# Shaping an antibody against a cupredoxin-like domain

The target is an EfeO-type cupredoxin-like domain-containing protein from Candidatus Nomurabacteria, and the binder is an antibody Fv. Every structure and outcome here is a computed prediction, with no assay behind it.

Target sequence: MSAGTENTSGSPTVADAPSTIKEFTITSKNFSFTPALITVKKGERVKITFENSAGFHDFKIDEYGLATKKTQSPTTEVLEFTADKVGSFEYYCSVGSHRATGMKGTLKVTE

Starting design: VH: EVQLVQSGAEVKKPGASVKVSCKASGYTFTNSLVHWVRQAPGQGLEWMGRIIIRDGSTNYAQKFQGRVTMTRDTSISTAYMELSRLRSDDTAVYYCARNYADYWGQGTLVTVSS VL: QSVLTQPPSVSEAPRQRVTISCSGSSSNDWGFLVHWYQQLPGKAPKLLIYYNRDRAAGVSDRFSGSKSGTSASLAISGLQSEDEADYYCAAEDESGPTFVFGGGTKLTVL

This is the structural model for those sequences.
């Protein structure tokens, strides 16, 4: 019987993946990120495009173990992760004193 | 336009202190840091330290630890550098510079003479 | 404390090209972000190049910066008499709050 028909057709493997993909572009220049707040829900797949448009910067979120390379502009780097921890987490530039001068933002993960 | 305007020249005796001001305009002062750099006559540039304006935290070059104090007043967009227990080899032009030193003050000549 | 070494002086003829080197000491050669400043006599320094190779606004494309390993260079092409000045490299630590200047290089255009 097409014994397999069905498991191939009844194999909605897509249903096992996160139901949404949230995409953000975070742009750096000078001592700032834009946007400075991104919000997702627990379990969502997240794609962050880090766009260094001016200067020498990186993008880090310690609680998620995320880090780009430190790069001179212009560069683009993509980070992908699953938002599996609820809370508010700082993303920041780790170059020099950039974090302390305000080069940071917030990843908010809600239930 | 970004400007950093410093206080005028000073003449001091050994053992005194000097406080140089640096008034910022044309940008958001609290989203910056200020370096202090000096230059003795005929000599090169010497980094003294920096202050992060938002929280006032400082980092000083080892040579100046214990003699330099850097402060700011965000209500008037002004940074300060105070150097105590002056000696003749502290005679220099003192500069403020913001961030990666993309803009500099005009310099303040401090002369220390007995 | 970190030391950046520059030649004390360089000279070159008008319309030629000159390079000015900047070498770090052993403990801080890695990961410094290098900036270059021009200081005309009696004036405050002026930024030319920041973050290794980015040219400051309004600076002629005759000025270029590069960094390779523990060494950085400022190149000036098409030398003009007004390029006679002192040139300083400076570095800031990529991971820390330090900032240090080289000893400076006097450029003479002969």
């Amino acid at each position: 019987m097409s014994a397999g028909t069905e498991n191939t057709s009844g194999s909605p493997t897509v249903a096992d993946a996160p139901s949404t993909i949230k995409e953000f572009t975070i742009t750096s220049k000078n001592f700032s990120f834009t946007p400075a707040l991104i919000t997702v829900k627990k379990g969502e797949r997240v794609k962050i495009t880090f766009e260094n448009s001016a200067g020498f910067h990186d993008f880090k979120i310690d609680e998620y173990g995320l880090a780009t390379k430190k790069t001179q502009s212009p560069t683009t780097e993509v980070l992908e992760f699953t938002a599996d921890k609820v809370g508010s987490f700082e993303y920041y530039c780790s170059v020099g004193s950039h974090r302390a001068t305000g080069m940071k933002g917030t990843l908010k993960v809600t239930e | 336009e970004v400007q950093l305007v410093q206080s005028g020249a000073e003449v001091k005796k050994p053992g005194a202190s000097v406080k140089v001001s640096c008034k910022a305009s044309g940008y958001t002062f609290t989203n910056s840091l200020v370096h202090w750099v000096r230059q003795a006559p005929g000599q090169g540039l010497e980094w003294m330290g920096r202050i992060i304006i938002r929280d006032g935290s400082t980092n000083y070059a080892q040579k100046f630890q214990g003699r330099v104090t850097m402060t700011r007043d965000t209500s008037i967009s002004t940074a300060y550098m105070e150097l105590s227990r002056l000696r003749s080899d502290d005679t220099a032009v003192y500069y403020c510079a913001r961030n990666y030193a993309d803009y500099w003050g005009q310099g303040t000549l401090v002369t220390v003479s007995s | 404390q970190s030391v950046l070494t520059q030649p004390p002086s360089v000279s070159e003829a008008p319309r030629q090209r000159v390079t000015i080197s900047c070498s770090g000491s052993s403990s801080n050669d890695w990961g410094f972000l290098v900036h270059w400043y021009q200081q005309l006599p009696g004036k405050a320094p002026k930024l030319l190049i920041y973050y290794n190779r980015d040219r400051a606004a309004g600076v002629s494309d005759r000025f270029s910066g590069s960094k390779s390993g523990t060494s950085a260079s400022l190149a000036i092409s098409g030398l003009q008499s007004e390029d006679e000045a002192d040139y300083y490299c400076a570095a800031e630590d990529e991971s820390g709050p330090t900032f240090v200047f080289g000893g400076g290089t006097k450029l003479t255009v002969l």

Numbering runs sequentially along each chain, not by an antibody scheme. Binder residues are marked heavy-chain or light-chain.

At the start, heavy-chain L33 and I52 rest against the target's helical T101 and A100, and heavy-chain N99 against its loop residue F31. Light-chain L33, Y51 and E94 gather around the target's F56. Light-chain Y51 also hydrogen-bonds to the target's Q72 and H98, light-chain R53 lies against that Q72, and light-chain E94 pairs backbones with the target's G96.

Each candidate is compared with the parent sequence, the best design up to that point.

## 1. Heavy-chain V34, N99, Y100 and A101

Are heavy-chain V34→I, N99→Q, Y100→P and A101→H expected to increase affinity? Yes, an increase is expected, and this candidate becomes the parent sequence.

In CDR-H3, the old tyrosine and alanine had no steady contact. Now proline packs against the target's F31 and T101, and histidine against its N30 and F31. The glutamine gives up asparagine's contact with F31 and only grazes T101, while heavy-chain position 34 stays out of contact. Two compact rings against an aromatic side chain plausibly explain the gain, though no single mutation can claim it.

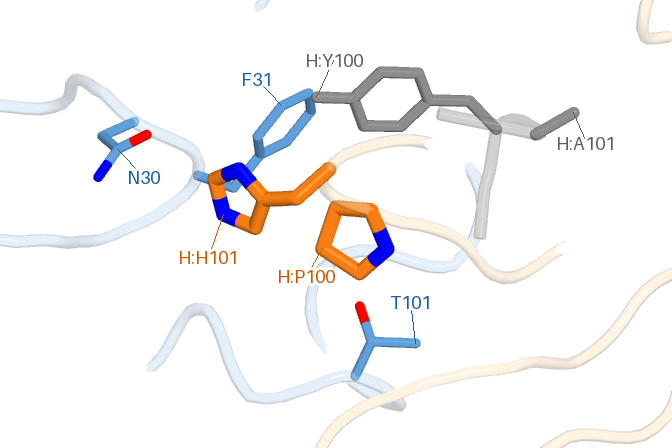
Heavy-chain Y100→P and A101→H beside the target's N30, F31 and T101, with the old binder laid onto the new pose, old side chains gray, new ones orange and target residues blue. Dashes in these pictures mark polar contacts in a single prediction; the text goes by what most predictions agree on, which may be fewer bonds.

## 2. Heavy-chain R54 and light-chain D54

Do heavy-chain R54→S and light-chain D54→G do anything to binding? Not really: the prediction is neutral, and the parent sequence stays.

Serine keeps arginine's hydrogen bond to the backbone of the target's A100 and removes a positive charge near its K104. Glycine loses only aspartate's faint contacts with the target's G55 and Q72. Relieving the like charges brings no evident benefit in this pairing.

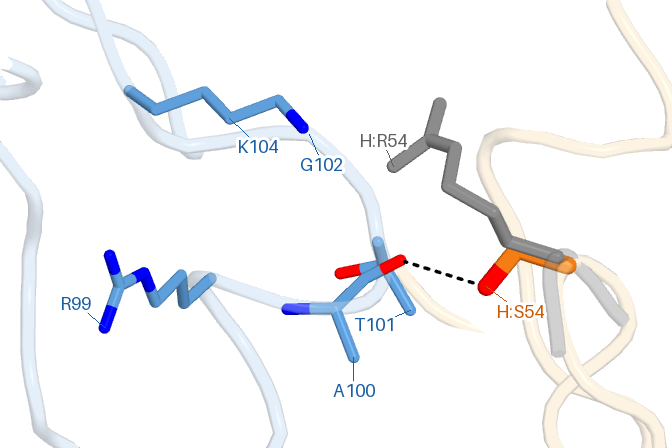
Heavy-chain R54→S near the target's A100, T101 and K104.

## 3. Light-chain N52 and R53

What is the verdict on light-chain N52→W with R53→K: tighter, looser or the same? Looser, by prediction, so neither is kept.

Tryptophan packs against the target's Q72, which asparagine only brushed. Lysine preserves both of arginine's contacts, lying against Q72 and hydrogen-bonding to the backbone of the target's S73. These contacts do not explain the decline.

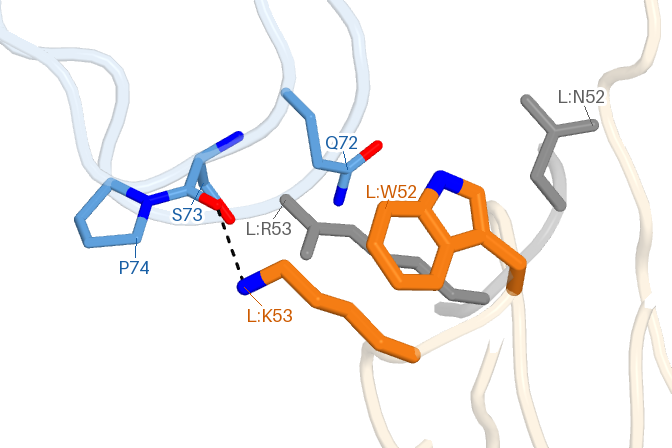
Light-chain R53→K and N52→W beside the target's Q72, S73 and P74.

## 4. Light-chain R53

Would you rate light-chain R53→N as positive, negative or null for affinity? Negative, the prediction says, and arginine stays.

Asparagine makes a hydrogen bond to the target's Q72 but loses the packing against it and the bond to the S73 backbone. Reach probably matters, since a long side chain can lie along one residue while bonding to the next. Lysine had that reach, but its accompanying tryptophan prevents a clean comparison.

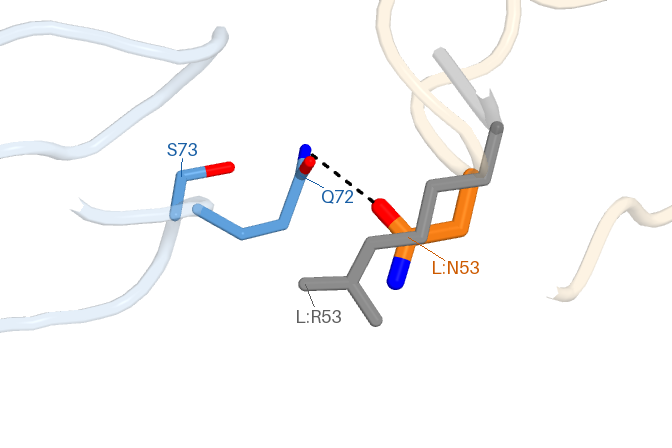
Light-chain R53→N beside the target's Q72 and S73.

## 5. Heavy-chain S32 and P100

Is heavy-chain S32→R with P100→Y a good or a bad idea for binding? A bad one: predicted binding drops, and the parent sequence stands.

Arginine merely skims the target's N30, F31 and T101, where serine skimmed T101. The restored tyrosine packs against F31 and hydrogen-bonds to the target's H98, but lacks proline's packing on T101. Heavy-chain R54 shifts from near the target's K104 to bond with the T101 backbone, and heavy-chain H101 loses its hold on N30 and F31. That lost packing may outweigh the new hydrogen bonds.

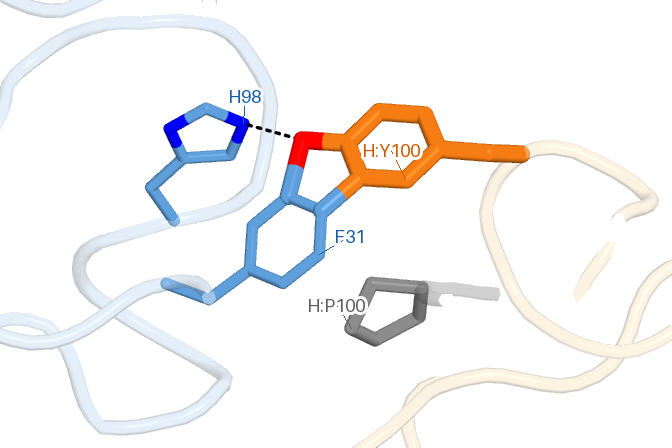
Heavy-chain P100→Y with the target's F31 and H98, the old binder laid onto the new pose.

## 6. Light-chain Y50

Relative to the parent sequence, is the light-chain Y50→N variant a tighter or a looser binder? Tighter, as modelled, and it becomes the new parent sequence.

This framework tyrosine packed against the target's F31, which asparagine hardly reaches. Losing a contact does not itself explain a gain. Perhaps the smaller residue lets its neighbours settle better around F31.

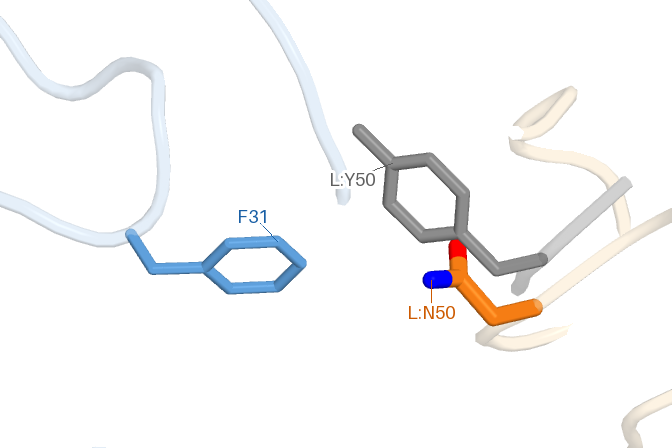
Light-chain Y50→N beside the target's F31.

## 7. Heavy-chain L33, I52 and P100, light-chain L33

Should we expect higher affinity from heavy-chain L33→H, I52→V and P100→W with light-chain L33→Y? No, a large decrease is expected, and all are discarded.

The original heavy-chain residues packed against the target's T101, A100 and F31, and the light-chain leucine against its F56. The candidate cannot be placed reliably, so its contacts are unknown. Three larger rings may crowd these nonpolar contacts, but we cannot single out a cause.

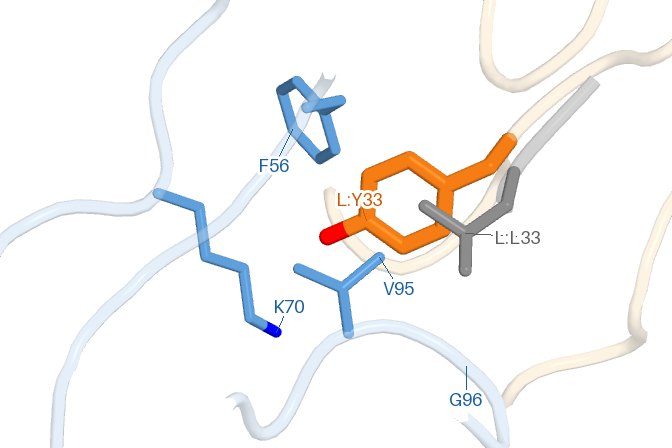
Light-chain L33→Y near the target's F56, K70, V95 and G96, the variant laid onto the earlier design's pose.

## 8. Heavy-chain S32 and H101, light-chain Y51 and E94

Do heavy-chain S32→N and H101→S with light-chain Y51→K and E94→K affect binding at all? Yes, they are predicted to weaken it greatly, and none is retained.

Again there is no trustworthy pose, so consider what is removed. Light-chain Y51 packed against the target's F31, F56 and H98 and hydrogen-bonded to Q72 and H98. Light-chain E94 formed a salt bridge with the target's K70, which lysine would be expected to repel. Heavy-chain H101 covered the target's N30 and F31, while heavy-chain S32 only brushed T101. Several of these losses could contribute.

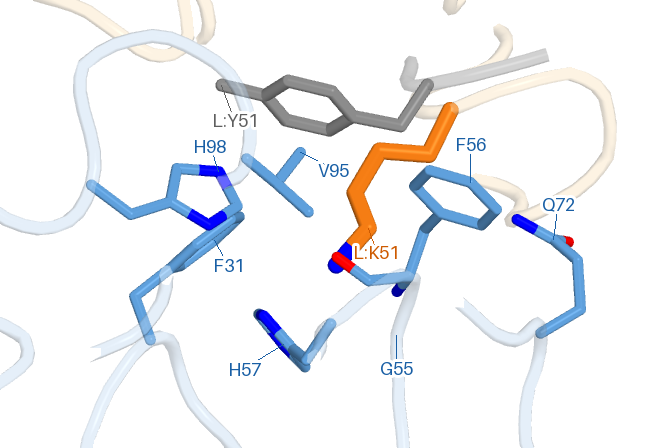
Light-chain Y51→K among the target's F31, F56, Q72 and H98, the variant laid onto the earlier design's pose.

## 9. Light-chain E94 and P97

Tighter, looser or the same: where do light-chain E94→I and P97→K leave binding? Tighter, in the prediction, and both enter the parent sequence.

Isoleucine trades the salt bridge for packing against the target's K70 and makes a backbone-to-backbone hydrogen bond with the target's G96. Light-chain G96 gains a backbone hydrogen bond to the target's S97. Neither residue at light-chain position 97 makes steady contact, although removing proline may free the loop. Lysine has a long hydrocarbon stem, which may be why the target's K70 accepts a nonpolar partner.

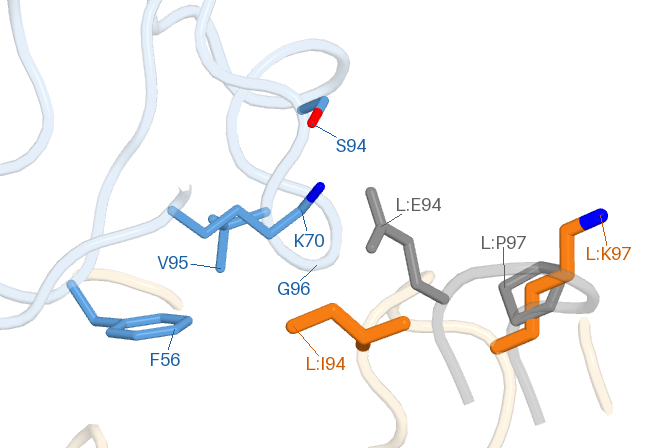
Light-chain E94→I and P97→K near the target's F56, K70, V95 and G96.

## 10. Light-chain L33 and N50

How do light-chain L33→D and N50→S rate for affinity: positive, negative or null? Strongly negative, as computed, so the parent sequence is unchanged.

Leucine packed against the target's F56 and V95, whereas aspartate keeps only F56. Light-chain I94 also loses its contacts with the target's K70 and G96. Serine, like asparagine, just grazes the target's F31. A charge pressed against a hydrophobic patch is the likelier cause, though it was not tested alone.

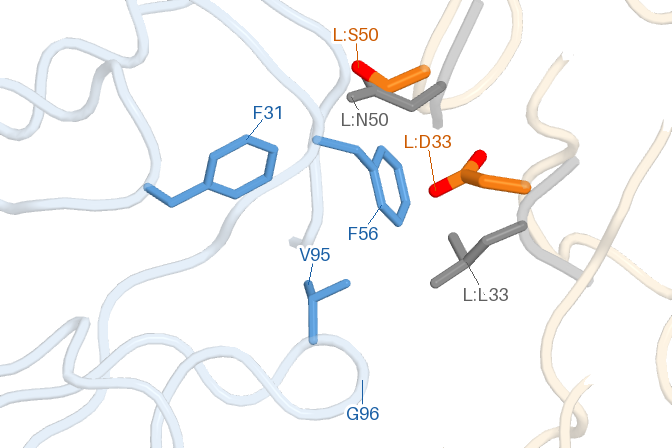
Light-chain L33→D and N50→S with the target's F31, F56, V95 and G96.

## 11. Heavy-chain R54

Good idea or bad idea: heavy-chain R54→K? Neither, really. Predicted binding holds steady, and arginine remains.

Arginine sits near the like charge of the target's K104, while lysine makes only glancing contact with its A100. Neither seems to contribute much.

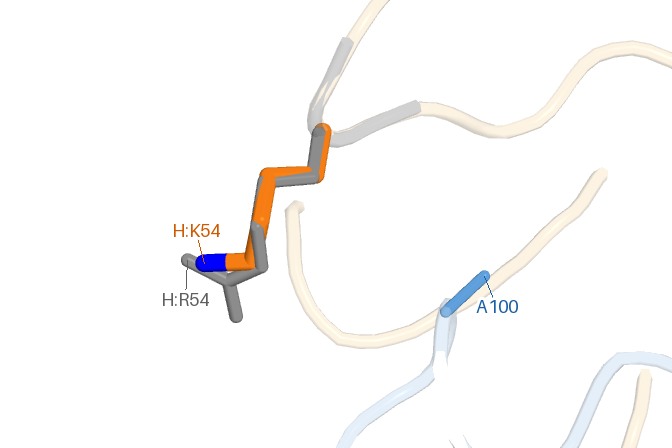
Heavy-chain R54→K beside the target's A100.

## 12. Heavy-chain D55 and light-chain A56

Does heavy-chain D55→S with light-chain A56→G bind more tightly or more loosely than the parent sequence? Neither: predicted affinity is about the same, and the mutations are left behind.

Neither position holds a steady contact before or after, which fits the lack of effect.

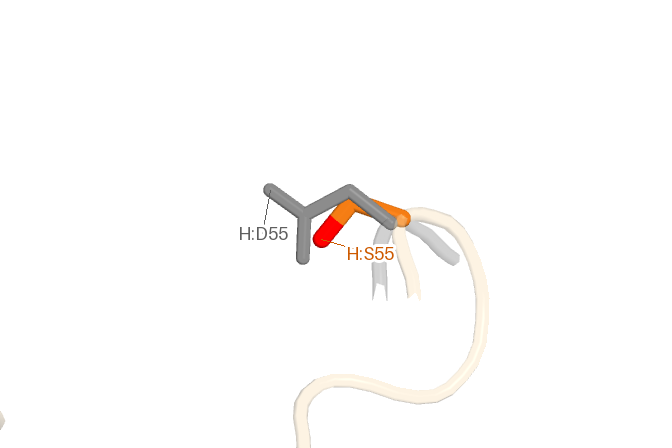
Heavy-chain D55→S, with no target residue close enough to be drawn.

## 13. Heavy-chain R54 and light-chain S95

Are heavy-chain R54→Y and light-chain S95→T expected to raise affinity? No, little change is expected, and the parent sequence stays.

Tyrosine removes the charge near the target's K104 and only brushes its A100. Threonine skims the target's G96 and S97, as serine did. Heavy-chain H101 gains a hydrogen bond to the backbone of the target's N30, while light-chain G96 loses its bond to S97, and the two changes may cancel.

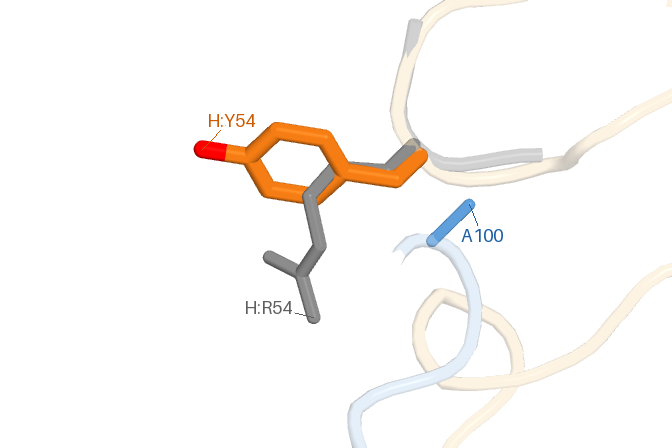
Heavy-chain R54→Y beside the target's A100.

## 14. Heavy-chain L33 and P100, light-chain D54 and D93

Do heavy-chain L33→G and P100→I with light-chain D54→G and D93→W change binding? Yes, they weaken it sharply in the prediction, and all are dropped.

On the heavy chain, glycine scarcely reaches the target's T101, isoleucine loses proline's packing on F31 and T101, and H101 slips off the target's N30. In this parent sequence, light-chain D54 packs against the target's G55 and hydrogen-bonds to its backbone, whereas glycine only grazes Q72. Tryptophan loses a faint contact with the target's G96.

Light-chain D54→G was tolerated in candidate 2, but the aspartate was less engaged then, so the blame cannot be apportioned.

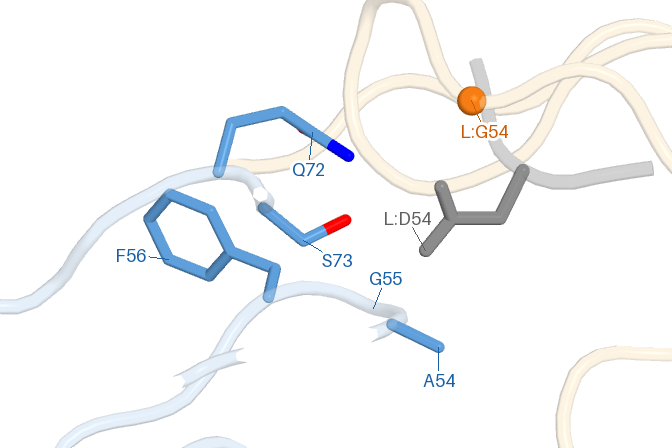
Light-chain D54→G near the target's G55, F56 and Q72.

## 15. Light-chain S95 and G96

What is your verdict on light-chain S95→T with G96→D: tighter, looser or the same? Looser, as modelled, and neither is carried forward.

Threonine loses serine's faint contacts with the target's G96 and S97, aspartate loses glycine's backbone bond to S97, and light-chain D54 stops packing against the target's G55. Candidate 13 tolerated both the threonine and the loss of that bond, so suspicion falls on the aspartate, through its charge or the loss of glycine's flexibility.

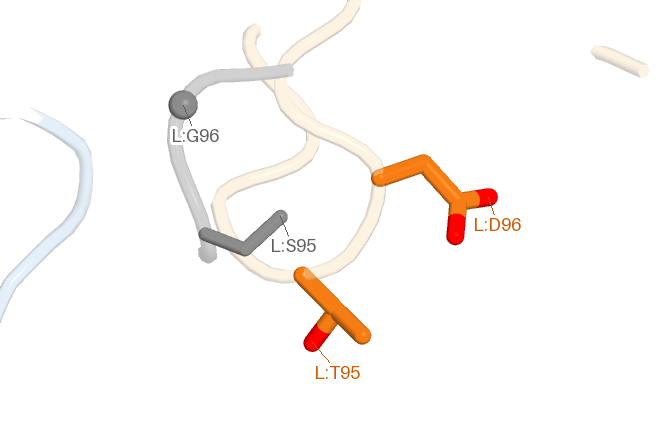
Light-chain G96→D and S95→T, the old binder laid onto the new pose, with no target residue close enough to be drawn.

## The resulting design

The best design is candidate 9, which carries heavy-chain V34→I, N99→Q, Y100→P and A101→H with light-chain Y50→N, E94→I and P97→K. It is predicted to bind far better than the starting design, with a confidently modelled interface.

Final sequence: VH: EVQLVQSGAEVKKPGASVKVSCKASGYTFTNSLIHWVRQAPGQGLEWMGRIIIRDGSTNYAQKFQGRVTMTRDTSISTAYMELSRLRSDDTAVYYCARQPHDYWGQGTLVTVSS VL: QSVLTQPPSVSEAPRQRVTISCSGSSSNDWGFLVHWYQQLPGKAPKLLINYNRDRAAGVSDRFSGSKSGTSASLAISGLQSEDEADYYCAAEDISGKTFVFGGGTKLTVL

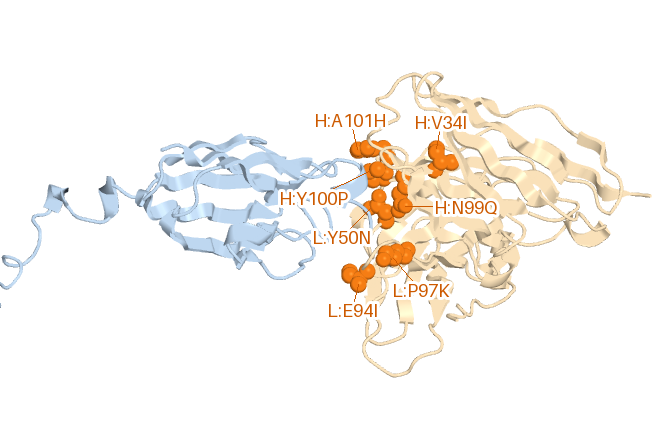
The whole final complex, target pale blue and binder pale orange, with side chains that differ from the start as orange spheres.

## What does this target want?

The predictions favor compact packing over the target's N30, F31, A100 and T101, supplied by proline and histidine at heavy-chain 100 and 101, leucine at heavy-chain 33 and isoleucine at heavy-chain 52. They favor a hydrophobic light-chain L33 against the target's F56 and V95, and an aromatic, hydrogen-bonding light-chain Y51 among its F31, F56 and H98. Most of this evidence comes from grouped mutations.

Along the target's G55, Q72 and S73, the favored design uses polar light-chain N52, R53 and D54, with arginine preferred to asparagine at 53. Asparagine beats tyrosine at light-chain 50. Light-chain I94, introduced with K97, packs against the target's K70, and both it and light-chain G96 make backbone bonds to the target's G96–S97 loop. Heavy-chain 54 tolerates varied side chains.

The predictions argue against putting charge on the hydrophobic patch, stripping or enlarging several packing residues at once, and adding aspartate at light-chain 96.